# A minibinder against a Kiloniella PAS domain-containing protein

The starting design was a 64-residue minibinder that laid one strand and one helix against its target, a PAS domain-containing protein from Kiloniella. All structures were modelled, and every statement about binding is a prediction from those models, not a measurement.

Target sequence, possibly one domain of the protein: MFLSAQSDLTELEKYPRLRQSWQWYSDLCAKLGRIPARQDINPADIKFALGYELLVEINRESKNPRVRLIGVVTEEFFKLANGRHAGKDYDTFLTEESQIAASEKLTESLDQGQPIFGTATYTRKDGRRFGYVRIIFPLQSQNDEPEMVFLIFQDFTENEDREIGAQKEEAMKRWS

Starting binder: SDVSFVLEYDPRRGRVQIDAYDARGRRLGRFDAPDDSADARRFFAAYSASPEALLAYILEFDAR

Modelled complex:
Amino acid sequence: MFLSAQSDLTELEKYPRLRQSWQWYSDLCAKLGRIPARQDINPADIKFALGYELLVEINRESKNPRVRLIGVVTEEFFKLANGRHAGKDYDTFLTEESQIAASEKLTESLDQGQPIFGTATYTRKDGRRFGYVRIIFPLQSQNDEPEMVFLIFQDFTENEDREIGAQKEEAMKRWS
Amino acid sequence: SDVSFVLEYDPRRGRVQIDAYDARGRRLGRFDAPDDSADARRFFAAYSASPEALLAYILEFDAR
Repeated sequence: MFLSAQSDLTELEKYPRLRQSWQWYSDLCAKLGRIPARQDINPADIKFALGYELLVEINRESKNPRVRLIGVVTEEFFKLANGRHAGKDYDTFLTEESQIAASEKLTESLDQGQPIFGTATYTRKDGRRFGYVRIIFPLQSQNDEPEMVFLIFQDFTENEDREIGAQKEEAMKRWS
Repeated sequence: SDVSFVLEYDPRRGRVQIDAYDARGRRLGRFDAPDDSADARRFFAAYSASPEALLAYILEFDAR
């Protein structure tokens, strides 16, 4: 769901970290007069989200995104524990279907120049499935750097709450 | 090069930590400081500048 829709803004209120992240990104866009580049992200402005972030380099040809920076909570949630985000490429820990689907959603955010809020589900190569709620923030490429997106995740320690359970089931159907 | 980073922030202790890893998952260096320190401000600046600047700063910090 693109965050420009009014129904998405109402749903976002259920996720305080994500709502605050959207406000931060919106304010930064307004200040810059454009979507941010990687260099415009100041982690001091997003202390509330540190540990829950993911910076991903896009490869449109291979559809195989690469992890460049990951918060420790996000790493644990992805079951990558202690630097075991092995090779940093999505195909090292996801099934091909999940890798491609994830790449397409990340690329959609870039193509639209708009954040995407919603649930997603991964299937690991070991067959384990898990779901999460996040925002994908598109970034502007600068200085010949690869295209990138910045994600902030909601904590799934509380993922059995009323809303996440319903969205998780629907997202799992989509990715299956 | 093929470096990735894992960031942890402990709001209760007010500390930020970041580890740099090579492609094989070997830790290259570690930064850890209070989030209101001069070292943290330099880390935030390096974080924004480039992955190479961030790695260089982490290695410099870790060598102290």

The binder's first strand paired with a target strand, Phe5 and Leu7 making backbone hydrogen bonds to target Arg68, Ile70 and Val72. From the binder's first helix, Phe44 and Tyr47 rested on target Pro43. Salt bridges joined binder Asp2 to target Arg66 and binder Asp35 to target Lys47. Each mutant was made from the running best, initially this design.

## The paired strand and its surroundings

The first mutant changed phenylalanine 5 to glutamine, leucine 7 to tryptophan and alanine 23 to aspartate. Predicted affinity decreased sharply, and the binder could not be placed reliably. Its Phe5 and Leu7 had covered target Leu69 and Leu50, so a polar group at one position or extra bulk at the other may have disrupted the pairing.

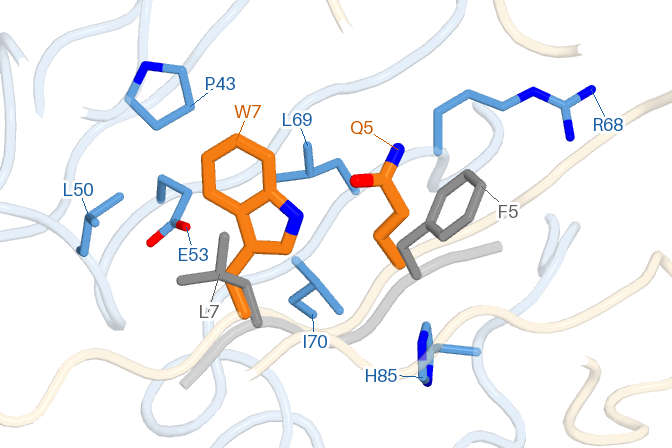
Leucine 7 to tryptophan and phenylalanine 5 to glutamine near target Leu50 and Leu69, with old side chains gray, new ones orange and target residues blue. In every panel, a dashed line is a polar contact in that particular model; a bond that most other predictions lack is treated as absent in the text.

Changing serine 4 to threonine, valine 6 to tryptophan and tyrosine 9 to glutamate also greatly decreased predicted affinity, leaving no dependable pose. Binder Val6 had sat against target Ile70, Val72 and Glu75, where an indole might not fit. Glutamate probably could not replace the tyrosine ring against target Lys47 and Leu50.

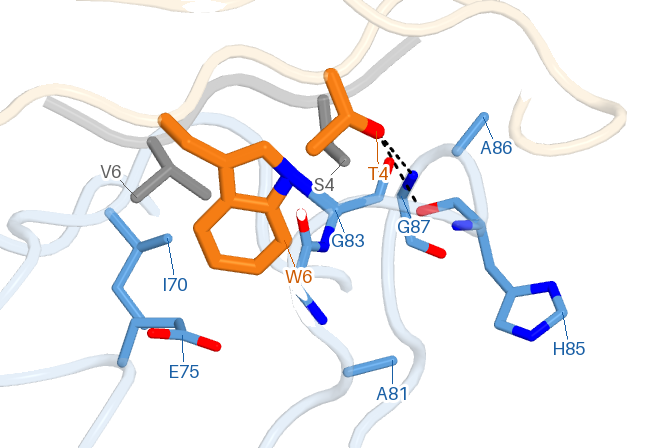
Valine 6 to tryptophan and serine 4 to threonine, with target Ile70, Glu75 and Ala86.

With glycine 25 to tyrosine and alanine 49 to glycine, predicted affinity decreased. The tyrosine reached target Ala86 and Lys88, but binder Ser48 lost its backbone hydrogen bond to target Arg38. Removing a loop glycine or adding a helical one may have cost more than the new packing returned.

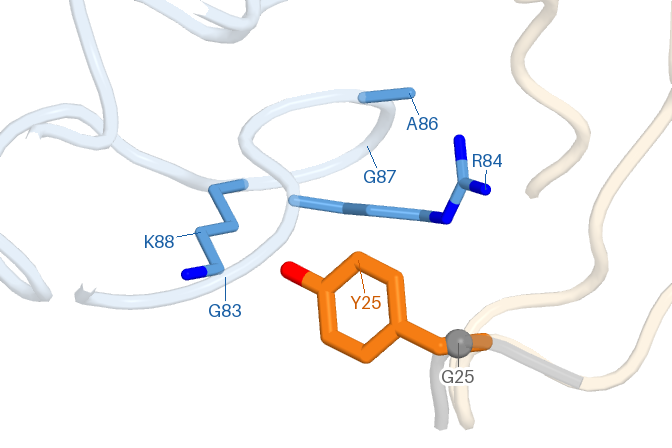
Glycine 25 to tyrosine beside target Ala86 and Lys88.

Together, valine 3 to phenylalanine, glutamate 8 to arginine and phenylalanine 61 to tryptophan increased predicted affinity, and this mutant became the running best. Binder Arg8 still lay against target Val72 and added packing with target Trp175, despite the nearby positive charge of target Arg174. Binder Phe3 kept the backbone bond to target Arg68, and binder Trp61 made no lasting contact. No single mutation could be credited.

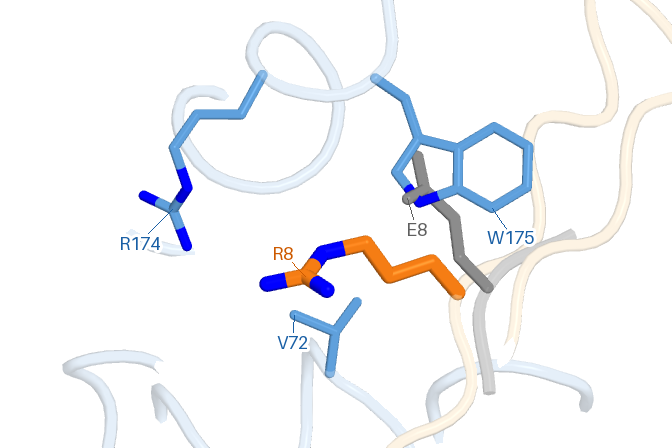
Glutamate 8 to arginine, with target Val72, Arg174 and Trp175.

Returning phenylalanine 3 to valine while changing glutamine 17 to arginine left predicted affinity about the same. Position 3 now only grazed target Arg68 and position 17 left target Trp175, while binder Leu7 gained contact with target Glu53. The effects were either small or offsetting, and neither mutation was kept.

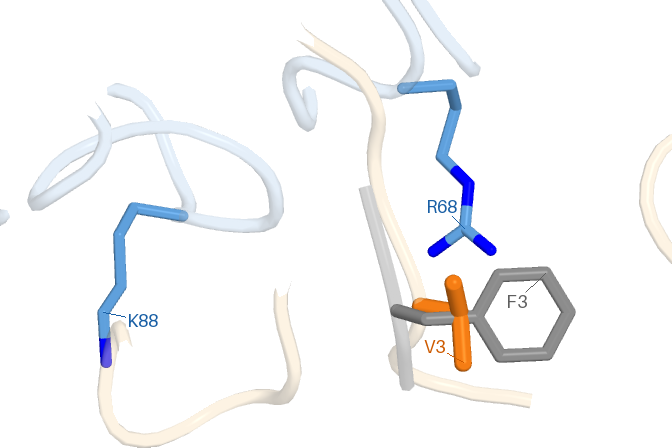
Phenylalanine 3 to valine near target Arg68 and Lys88.

## The helical face and its neighbours

Mutating phenylalanine 44 to tryptophan decreased predicted affinity. The larger ring stayed on target Pro43 and Ala44 and also reached target Leu50, so the contacts did not explain the loss. Perhaps the indole fitted only with some strain.

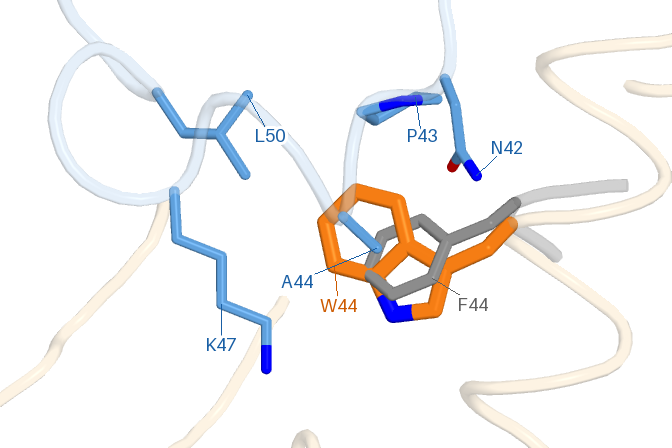
Phenylalanine 44 to tryptophan, with target Pro43, Ala44 and Leu50.

The next mutant combined phenylalanine 3 to tyrosine, proline 11 to aspartate and phenylalanine 44 to leucine. Predicted affinity decreased steeply, and the binder's placement became uncertain. Leucine may have covered target Pro43 and Ala44 less well than a flat ring. Binder Pro11 had no stable target contact but could have shaped its loop.

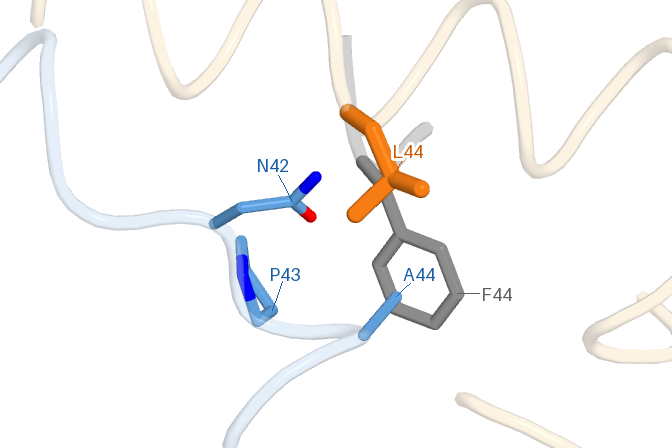
Phenylalanine 44 to leucine beside target Pro43 and Ala44.

Aspartate 35 to lysine, paired with phenylalanine 44 to tyrosine, brought a large decrease in predicted affinity. A positive charge now faced target Lys47 in place of a salt bridge partner. Binder Asp36 took up the bridge and binder Tyr44 retained the ring packing, which made repulsion a plausible cause, although the added hydroxyl could not be excluded.

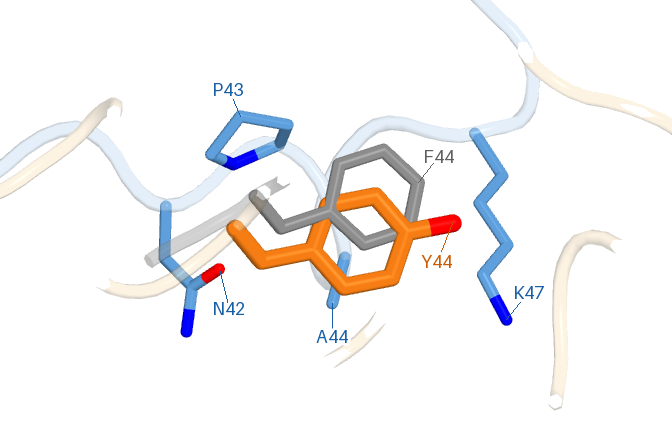
Phenylalanine 44 to tyrosine, with target Pro43, Ala44 and Lys47.

Mutating proline 51 to serine greatly increased predicted affinity and gave a new running best. At the start of the binder's second helix, proline had simply leaned on target Arg38. Serine hydrogen-bonded to that arginine and touched target Arg68. Nearby, binder Ser48 packed against target Gln39, to which binder Ala49 gained a backbone hydrogen bond. The small polar residue apparently let the helix junction settle closer, outweighing lost packing between binder Ser4 and target Arg68 and between binder Val6 and target Ile70.

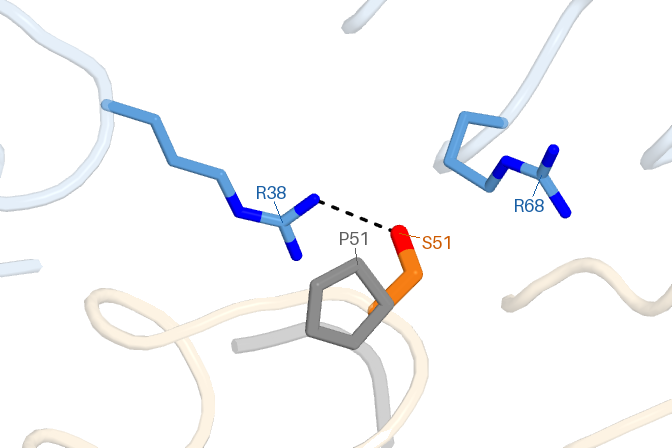
Proline 51 to serine near target Arg38 and Arg68.

When serine 4 to aspartate accompanied serine 51 to asparagine, predicted affinity decreased. Binder Asn51 preserved the serine's contacts, whereas binder Asp4 lay against target Arg68 and gave up hydrogen bonding to the backbone of target Ala86 and Gly87. That suggested position 4 as the cause, since a carboxylate cannot donate a hydrogen bond as a hydroxyl can, but the mutations were not separated.

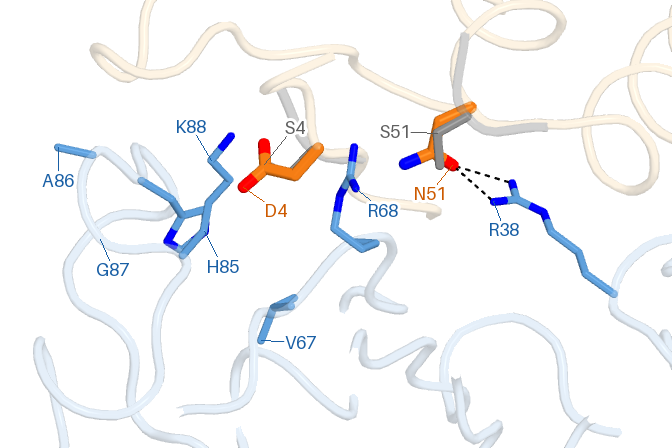
Serine 4 to aspartate and serine 51 to asparagine, with target Arg38, Arg68, Ala86 and Gly87.

## The rim and the loops

Changing glutamine 17 to arginine and phenylalanine 43 to leucine increased predicted affinity, and both mutations entered the running best. Neither position touched the target consistently before or after, so contacts offered no explanation. Binder Arg17 had appeared in a neutral mutant earlier, but with a different partner and background, which left the credit unresolved.

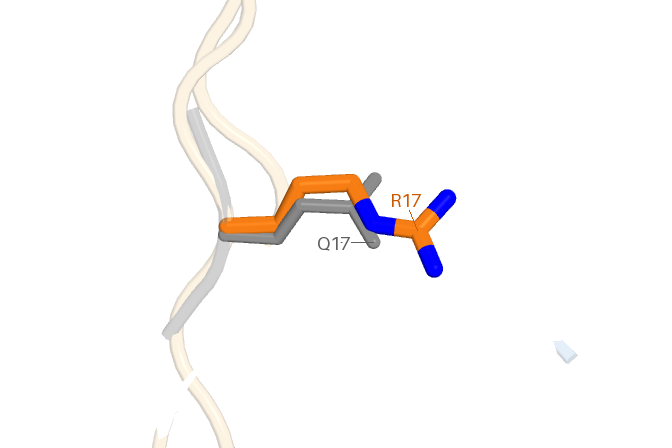
Glutamine 17 to arginine, with no target residue close enough to draw.

A mutant carrying leucine 7 to threonine, proline 11 to isoleucine and aspartate 35 to glutamine showed decreased predicted affinity. Binder Thr7 maintained the strand pairing and hydrogen-bonded to target Glu53, but no longer covered target Leu50. Binder Gln35 held target Lys47 by a hydrogen bond instead of a salt bridge. The new polar contacts seemed a poor exchange for hydrophobic packing and charge pairing.

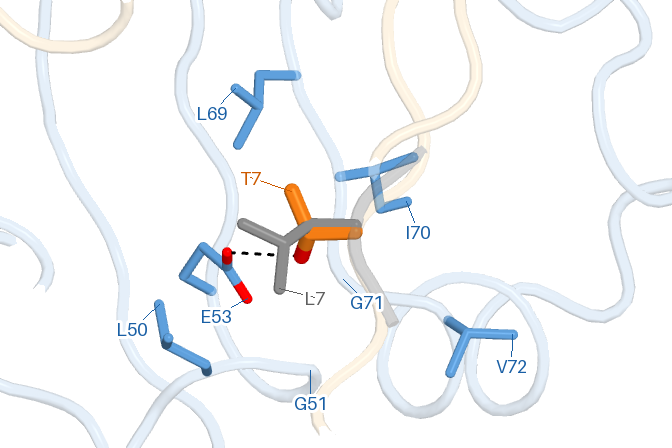
Leucine 7 to threonine among target Leu50, Glu53 and Leu69.

Serine 1 to glutamate, glycine 25 to aspartate and alanine 49 to glutamine left predicted affinity essentially unchanged and were not retained. Binder Asp25 formed a salt bridge with target Lys88, possibly balancing the loss of the backbone bond from position 49 to target Gln39. Position 1 kept its backbone bond to target Arg68.

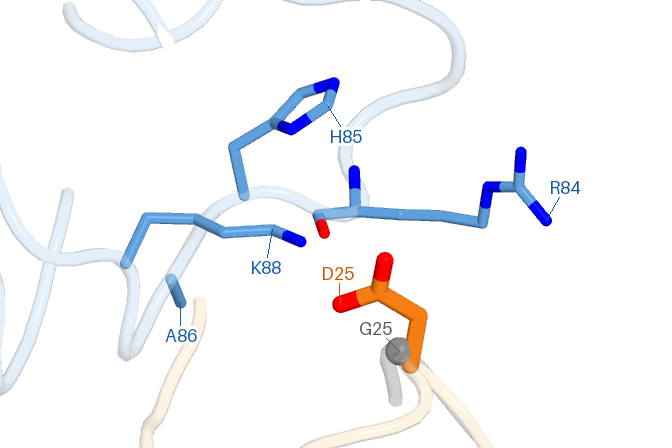
Glycine 25 to aspartate near target Arg84 and Lys88.

## The helix junction and outlying positions

With aspartate 10 to valine and serine 48 to histidine, predicted affinity decreased markedly. Position 10 stayed clear of the target. Binder Ser48 had hydrogen-bonded to the backbones of target Gln39 and Ile41, while histidine kept a bond only to Gln39 and leaned on target Asp40. Binder Ala49 also lost its bond to target Gln39, and binder Ser51 its contact with target Arg68, as though the ring had wedged the junction away.

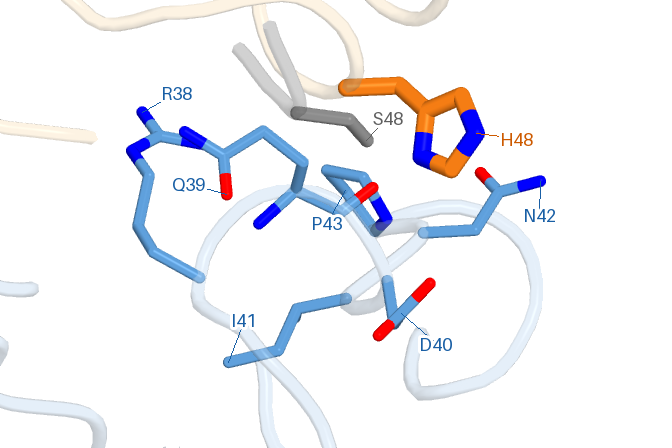
Serine 48 to histidine, with target Gln39, Asp40 and Ile41.

Combining phenylalanine 44 to leucine, tyrosine 47 to phenylalanine and leucine 54 to glycine strongly decreased predicted affinity, and no trustworthy pose emerged. Both aromatic residues had rested on target Pro43, with the tyrosine also meeting target Leu69. Trimming them could have loosened that patch, and glycine could have destabilized the binder's second helix.

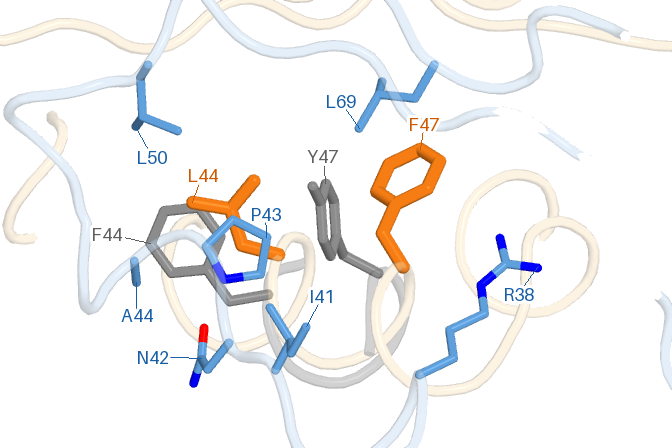
Tyrosine 47 to phenylalanine and phenylalanine 44 to leucine near target Arg38, Pro43 and Leu69.

Reverting arginine 8 to glutamate and serine 51 to proline decreased predicted affinity. Position 8 touched target Val72 either way. Proline, however, lacked the hydrogen bond to target Arg38, and binder Ser48 and Ala49 let go of target Gln39. This mirrored the earlier single mutation at position 51 and supported a role for serine in seating the junction.

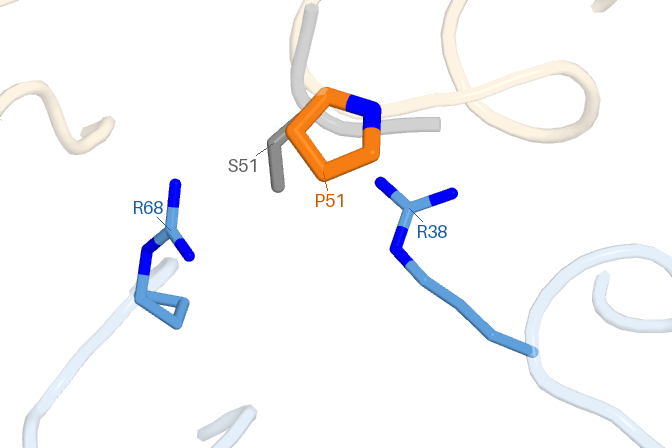
Serine 51 to proline beside target Arg38 and Arg68.

Arginine 24 to aspartate made no appreciable difference to predicted affinity and was not carried forward. The arginine had only brushed target Arg84, and the aspartate found no steady partner. Charge at this loop position seemed to matter little.

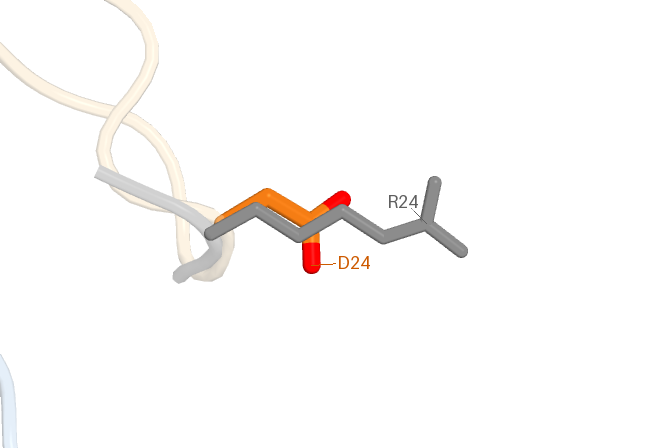
Arginine 24 to aspartate, with no target residue near enough to show.

Changing leucine 54 to phenylalanine caused a large decrease in predicted affinity. Neither side chain made much contact with the target. Yet binder Ser48 and Ala49 lost their backbone bonds to target Gln39, while binder Tyr47 gained packing against target Arg38 and Ile41. The bulkier ring probably acted indirectly, shifting how the helices met the target.

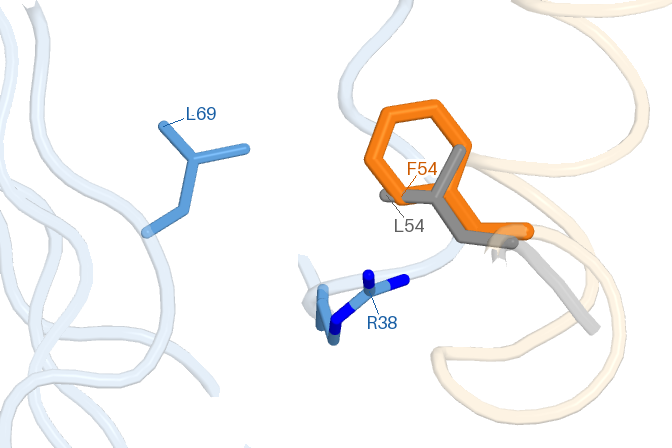
Leucine 54 to phenylalanine, with target Arg38 and Leu69.

After arginine 13 to valine and serine 50 to glycine, predicted affinity held roughly steady, and the running best stood. Binder Val13 packed against target Ala171, Met172 and Trp175, and binder Arg12, Arg15 and Arg17 also engaged that terminal segment. Meanwhile, binder Ala49, next to the new glycine, lost its bond to target Gln39. The added contacts were either worth little or offset at the junction.

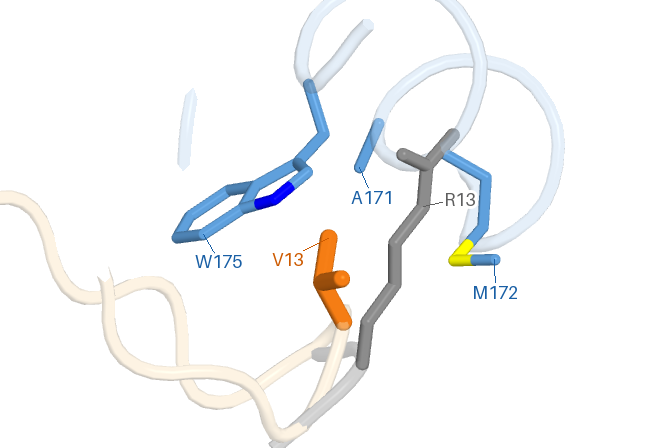
Arginine 13 to valine near target Ala171, Met172 and Trp175, with the old binder laid onto the new pose.

## The whole interface

The best design overall carried valine 3 to phenylalanine, glutamate 8 to arginine, glutamine 17 to arginine, phenylalanine 43 to leucine, proline 51 to serine and phenylalanine 61 to tryptophan. Its predicted affinity was greatly increased over the start, and its interface was modelled with confidence.

Final binder: SDFSFVLRYDPRRGRVRIDAYDARGRRLGRFDAPDDSADARRLFAAYSASSEALLAYILEWDAR

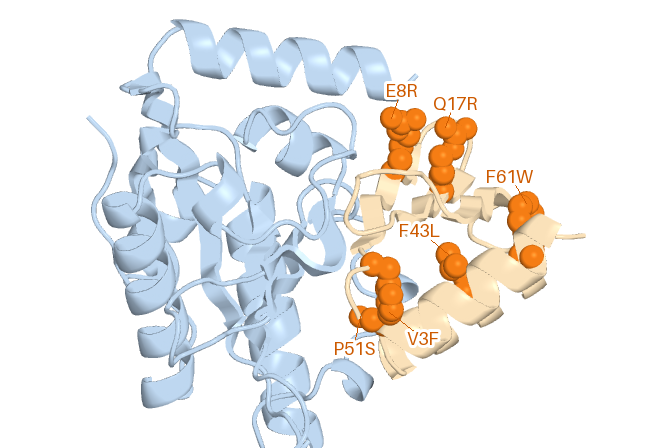
The final complex, with the target pale blue, the binder pale orange and side chains that differ from the start as orange spheres.

The predictions favored a binder strand paired with the target backbone from Arg68 to Val72. Along that strand, they favored a small hydroxyl at binder position 4 and the hydrophobic packing of binder Phe5, Val6, Leu7 and Tyr9, with an acid at binder position 35 facing target Lys47. These preferences came from combined mutations and were therefore tentative.

Single mutations gave firmer guidance on the binder's helices: phenylalanine over tryptophan at 44, serine over proline at 51, and leucine over phenylalanine at 54. Small polar side chains at 48 and 51 appeared to suit the target's Arg38 to Ile41 stretch. The changes to avoid were added bulk around that junction and, probably, tryptophan in the paired strand or a positive charge opposite target Lys47. Mutants that gained contacts through binder loop positions 13 or 25 brought no net increase in predicted affinity.